Researcher: The target is the protein-export protein SecB from a Gammaproteobacteria bacterium.

Target sequence: MADEQQPAFAAQRIYLKDVSYEAPNAPGIFLQEWEPEVNVEMDNSVTELDENGVYDVQLKITVTAKTGDHVAYIAEVVQGGIFLVTGFEEKDRLRLTGAVCPDTLYPYAREALSNLMTKGSFPPFLLTPVNFDYIYNKRLEDSEKTEAEPAASE

Starting minibinder: QGYSISVELFEFDGNTWLIATLEIFDDNNYSGFIGIYQGPKPSDMREVVEEMRERMRERLERRSQGFSEEKREEMRERLEEKFDEILERLDQ

Backbone model:
């Protein structure tokens, strides 16, 4: 008989692993007009901590803002979470740890980044809920295309 | 084991956006990357696209070690195809 296990998905701990902020051209940068060019990098990773379905999920977000060809700030956070994910088939577990967990962590990382930018005397740059939803849904859409058939360019 | 790669370039709310995503599922791990440029239309958009391509290449190589060489080559080809499509649009 196949072992039937009740599915469980729970955040056990949400923690901030790393925070960094630098404004390398302060105070002179404050004399420039604010016309920001922003680069954001988001990396997430999943590590199994034990055989009991406990995973460490980390979301790293790095934001670099420039104005007038000068760096205004570089802010980075690594937001962690420890999640129980058990009783799911591997396909579903991969979706939970790879998508749902980072989505759960994002508001915490966003708040930490906003605080850094405000403390730096810069306007906060944050992905709006609409922009984040678009990016997240685009990832899911492309994953399905790759699995089902070769993507046709749109 | 699986992966997905997407690259999009568009105008929204007065800004130019370039968004690249990479998802990699290997034996014991999931890895994801989202790179975003948002700002006024750059004077050298090709340079912005090429910088994103290099960031994606680096992540692909580092995070695909659990795949066969044949699959890794497929992933590289797909990544280059996605960026080539964007660059071709810039030439129009």
């Amino acid at each position: 008989m196949a072992d039937e296990q009740q599915p469980a998905f729970a955040a056990q701990r949400i923690y901030l692993k790393d925070v960094s902020y630098e404004a390398p051209n302060a105070p002179g940068i404050f004399l420039q007009e604010w016309e920001p060019e922003v680069n954001v990098e988001m990396d997430n990773s999943v590590t199994e901590l034990d055989e009991n379905g406990v995973y460490d999920v980390q979301l790293k977000i790095t934001v670099t803002a420039k104005t007038g060809d000068h760096v205004a700030y570089i802010a980075e956070v690594v937001q962690g979470g420890i999640f129980l994910v058990t009783g799911f088939e591997e396909k579903d577990r991969l979706r939970l740890t790879g998508a749902v967990c980072p989505d759960t962590l994002y508001p915490y990382a966003r708040e930490a980044l906003s605080n850094l930018m405000t403390k730096g005397s810069f306007p906060p740059f944050l992905l709006t809920p609409v922009n984040f939803d678009y990016i997240y849904n685009k990832r899911l859409e492309d994953s399905e295309k790759t699995e089902a058939e070769p993507a046709a360019s749109e | 084991q699986g992966y997905s790669i997407s690259v999009e370039l568009f105008e929204f709310d007065g800004n130019t956006w370039l968004i690249a995503t990479l998802e990699i599922f290997d034996d014991n791990n999931y890895s994801g990357f989202i790179g975003i440029y948002q700002g006024p239309k750059p004077s050298d958009m090709r340079e912005v696209v090429e910088e994103m391509r290099e960031r994606m290449r680096e992540r692909l190589e580092r995070r695909s070690q659990g795949f066969s060489e044949e699959k890794r080559e497929e992933m590289r080809e797909r990544l280059e195809e996605k960026f080539d499509e964007i660059l071709e649009r810039l030439d129009q």

Modeller: All structures and mutation effects discussed here come from computational prediction, not measurement.

Researcher: The first variant changes the binder by Q38→L and R59→T. Q38 pairs backbones with target V38 and rests on F125, while helix residue R59 forms salt bridges with target E41 and D43. What happens?

Modeller: The predicted effect is negative. L38 keeps the glutamine's contacts, but T59 has no steady partner and the binder shifts. The lost salt bridges are the likelier cause, though neither mutation is isolated.

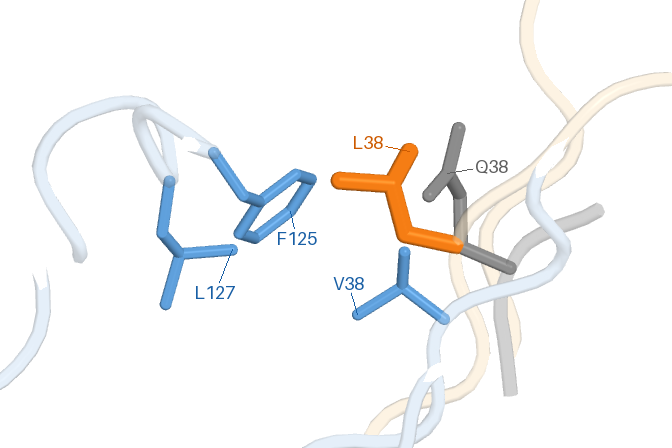
Q38→L beside target V38, F125 and L127, with the old side chain gray, the new orange and the target blue. Here and below, any dashes link polar atoms that lie close in one sampled model; some don't hold up in repeat predictions, and the text doesn't count them.

Researcher: What about E23→L with E85→I? Strand residue E23 forms a salt bridge with target R139; helix residue E85 has no stable target contact.

Modeller: They are expected to hurt badly. L23 only grazes target I135, I85 stays uninvolved, and the pose moves. Leucine may offer too little to replace the charge pair, though E85→I could contribute.

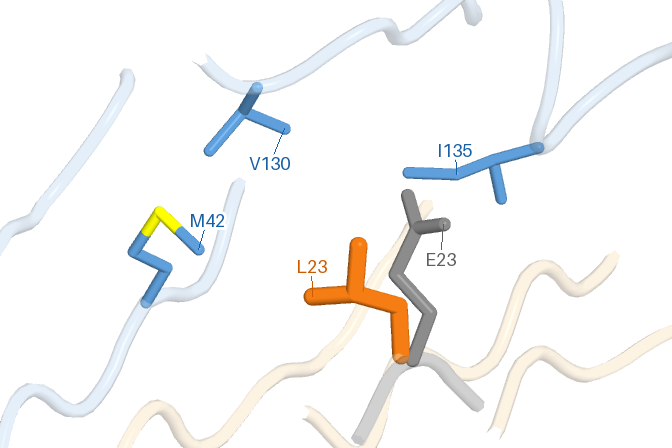
E23→L near target M42, V130 and I135, with the old binder overlaid on the new pose.

Researcher: And F25→L with R78→Y? Strand residue F25 brushes target S143, and helix residue R78 brushes target P150.

Modeller: The predicted effect is neutral, so the incumbent, our best design so far, stays. L25 settles against target L94, Y78 finds no partner, and binder W17 leaves target L127. Gains and losses may cancel.

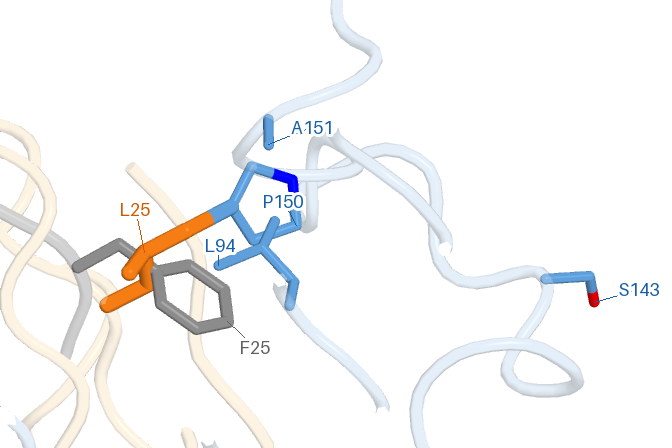
F25→L with target L94, S143, P150 and A151.

Researcher: What does Q38→D do alone, at the strand position against target V38 and F125?

Modeller: Essentially no change is expected. Aspartate keeps both contacts, as leucine does, suggesting that the backbone pairing here tolerates different side chains.

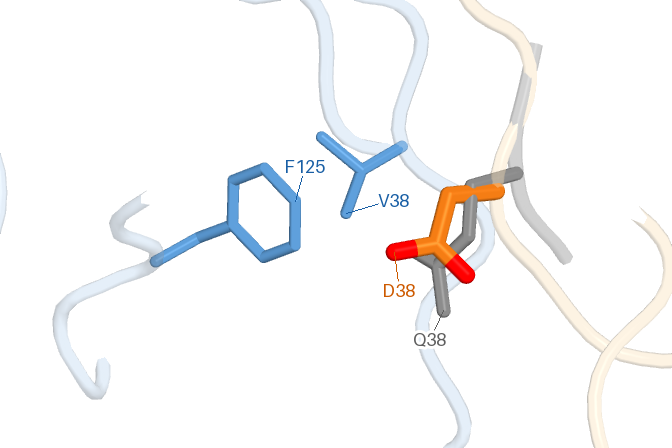
Q38→D beside target V38 and F125.

Researcher: Next come S6→K and R55→N. Strand residue S6 hydrogen-bonds to target D142, and helix residue R55 forms a salt bridge with target E41.

Modeller: This variant is expected to hurt. In a shifted pose, K6 lies against target R139, and N55 only hydrogen-bonds to E41. Bringing positive charges together or giving up the salt bridge could be responsible.

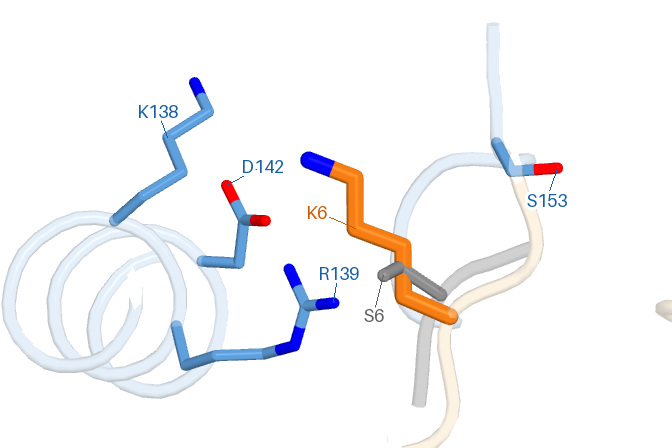
S6→K among target K138, R139, D142 and S153.

Researcher: How does R59→P fare, replacing the arginine that bridges target E41 and D43?

Modeller: Its predicted effect is strongly negative. P59 has no lasting target contact, and the binder adopts a different pose. Like threonine, proline removes the charge, and it probably also disrupts the helix.

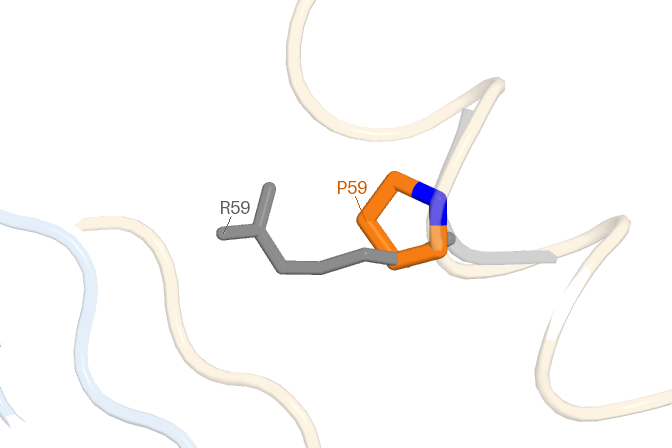
R59→P, with the old binder overlaid on the new pose and no target residue near enough to draw.

Researcher: Consider I34→V and Y37→L, both in the third strand. I34 pairs backbones with target M42 and nestles against M42, I135 and R139; Y37 leans on target E37.

Modeller: The pair is expected to hurt severely. No reliable placement emerges, so new contacts cannot be read. Smaller side chains may leave this strand poorly supported, but the blame cannot be divided.

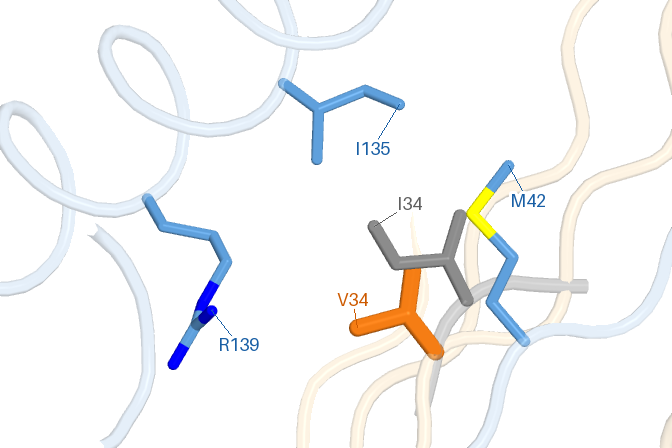
I34→V with target M42, I135 and R139.

Researcher: What about F10→Y, where the first strand rests on target Y134?

Modeller: The predicted effect is negative. Y10 loses that contact, and binder S6 lets go of target D142. The added hydroxyl may suit this ring contact poorly.

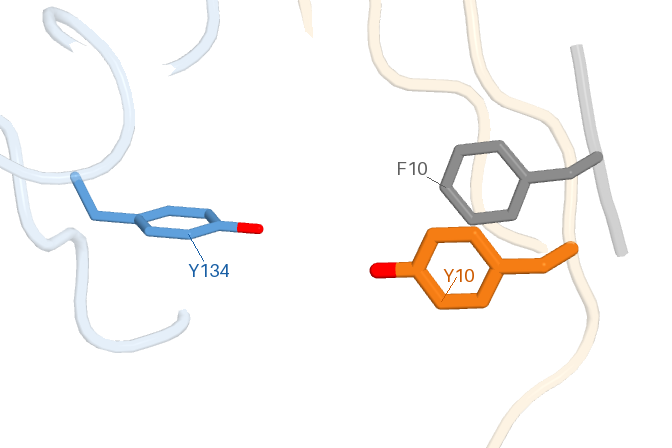
F10→Y beside target Y134.

Researcher: And T21→A? This threonine in the second strand sits against target R139.

Modeller: It is expected to help, and the variant becomes the incumbent. A21 only skims R139, while binder Y30 loses its hydrogen bond to R139 and I34 leaves target I135. The contacts don't explain the gain, though a smaller side chain might ease crowding.

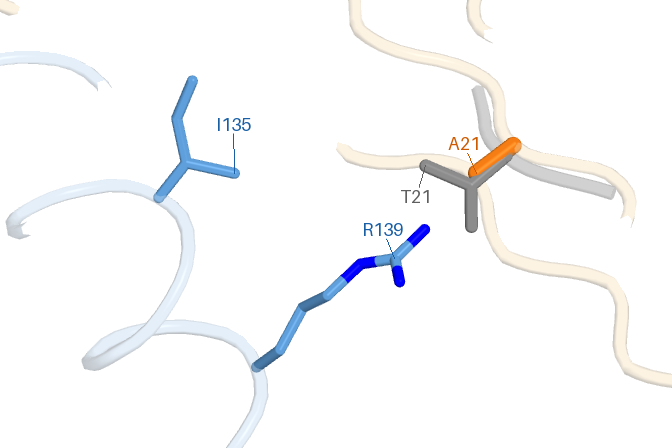
T21→A near target I135 and R139.

Researcher: With A21 carried forward, what do Y3→F and F12→I do? Both are in the first strand, where Y3 has no regular partner and F12 touches target Y134.

Modeller: Their predicted effect is negligible, and neither is kept. Neither new residue holds a target contact, which suggests that F12's contact with Y134 is dispensable.

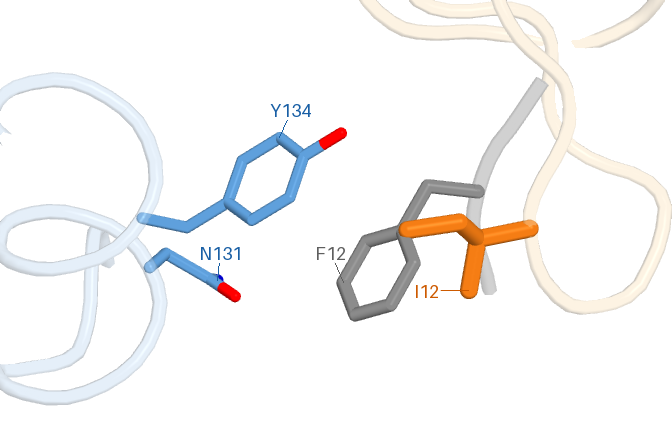
F12→I near target N131 and Y134.

Researcher: Next is I34→K. In the incumbent, I34's steady contact is its backbone bond with target M42.

Modeller: That is expected to hurt. The bond survives, but the pose shifts, separating binder F10 from target Y134 and binder I19 from target I135. A charged side chain probably fits poorly beside the nonpolar M42.

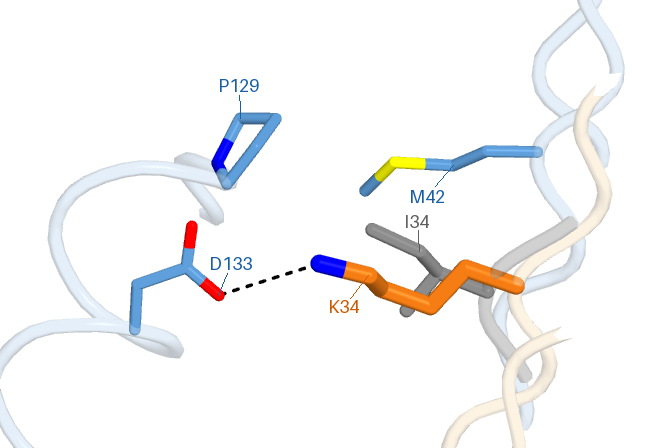
I34→K with target M42, P129 and D133.

Researcher: What of F12→Y with I36→Y? F12 touches target Y134, while I36 pairs backbones with target V40 and fits against V40 and L127.

Modeller: Here the predicted effect is negative. Y12 loses Y134; Y36 keeps V40 but trades L127 for F125, and binder W17 also leaves L127. Since F12's contact appears dispensable, I suspect the bulkier residue at 36.

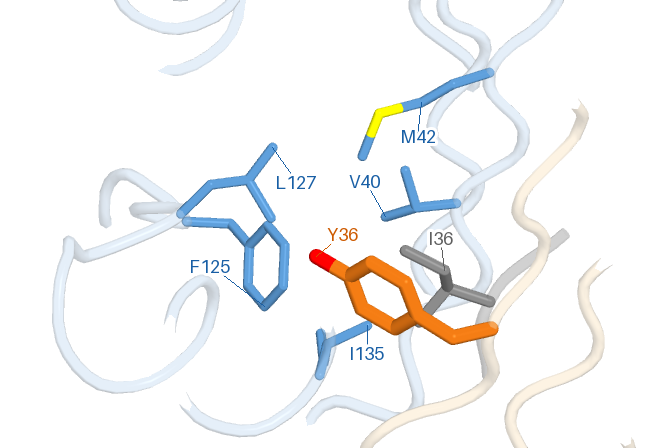
I36→Y among target V40, M42, F125, L127 and I135.

Researcher: And Y3→K with F10→Y? Y3 lacks a steady partner, and F10 now lies against target Y134 and K138.

Modeller: Together they are expected to hurt. The binder shifts, and neither new residue engages the target. This agrees with F10→Y alone, leaving the lysine's role unclear.

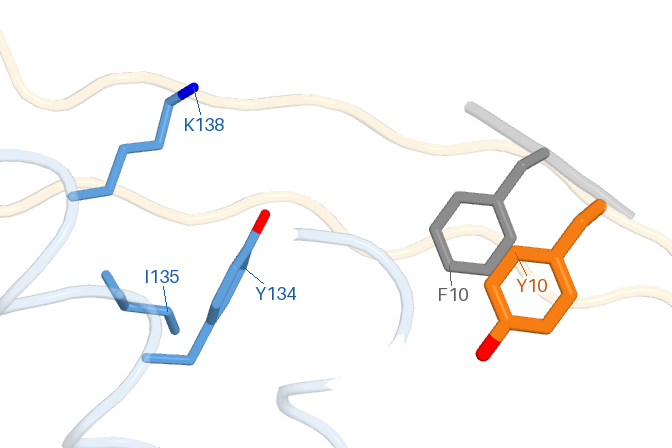
F10→Y beside target Y134, I135 and K138.

Researcher: How about E23→P with F25→Q? In the incumbent, neither of these second-strand residues touches the target consistently.

Modeller: The predicted effect is positive, making this the new incumbent. P23 sits against target I135 and R139, and Q25 hydrogen-bonds to R139. The pose shifts: binder Y3 gains backbone bonds with target R139 and D142, while F10 leaves target Y134. A closer fit along this target helix may explain the gain, which belongs to the pair.

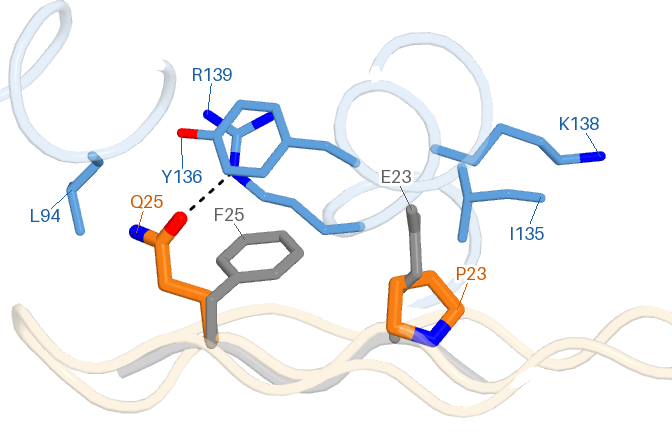
E23→P and F25→Q near target L94, I135, Y136, K138 and R139, with the old binder overlaid on the new pose.

Researcher: From there, what does P23→D do to the position resting on target I135 and R139?

Modeller: It is expected to hurt. D23 gains a salt bridge with R139 but loses I135, and binder Y3's backbone bonds disappear. Given the leucine variant too, proline's compact shape may matter more than charge or hydrophobicity alone.

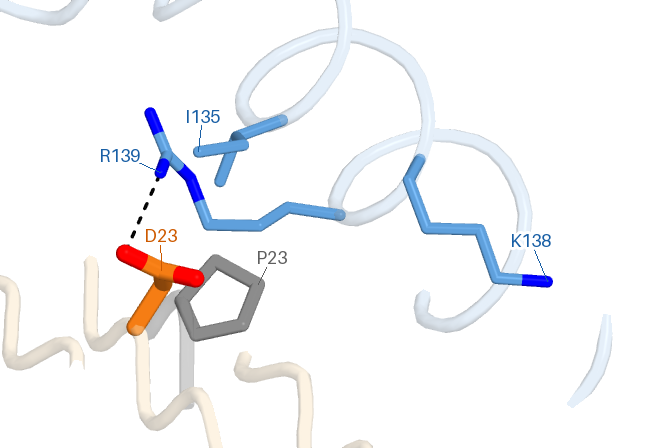
P23→D beside target I135, K138 and R139.

Researcher: Which design is best overall?

Modeller: The one carrying T21→A, E23→P and F25→Q. Its predicted advantage over the start is large, and its interface is modelled confidently.

Final sequence: QGYSISVELFEFDGNTWLIAALPIQDDNNYSGFIGIYQGPKPSDMREVVEEMRERMRERLERRSQGFSEEKREEMRERLEEKFDEILERLDQ

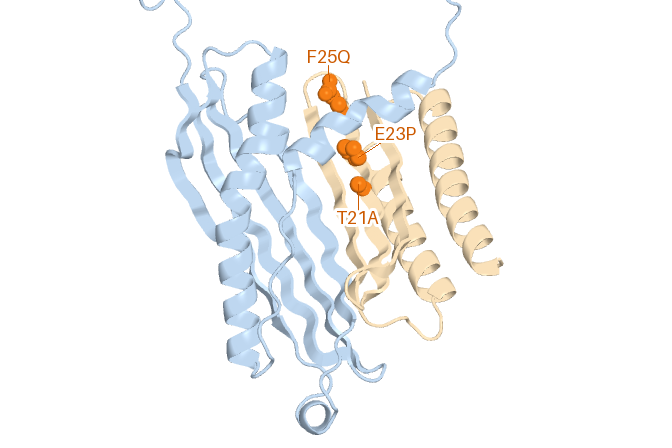
The final complex, with the target pale blue, the binder pale orange and the changed side chains as orange spheres.

Researcher: What does this target want from a binder?

Modeller: The predictions favor a strand whose backbone, at binder positions 32, 34, 36 and 38, pairs with target N44, M42, V40 and V38. They prefer isoleucine at 34 and probably 36, while 38 is permissive. Binder arginines at 55, 59 and 63 complement the acidic target E41 and D43, with the clearest evidence at 59.

Against the target helix bearing I135 and R139, they favor a small residue at binder 21 and proline at 23, accompanied by glutamine at 25, in a pose where Y3's backbone meets target R139 and D142. They disfavor lysine at 34, proline at 59, aspartate at 23 and, at least in the earlier pose, tyrosine at 10.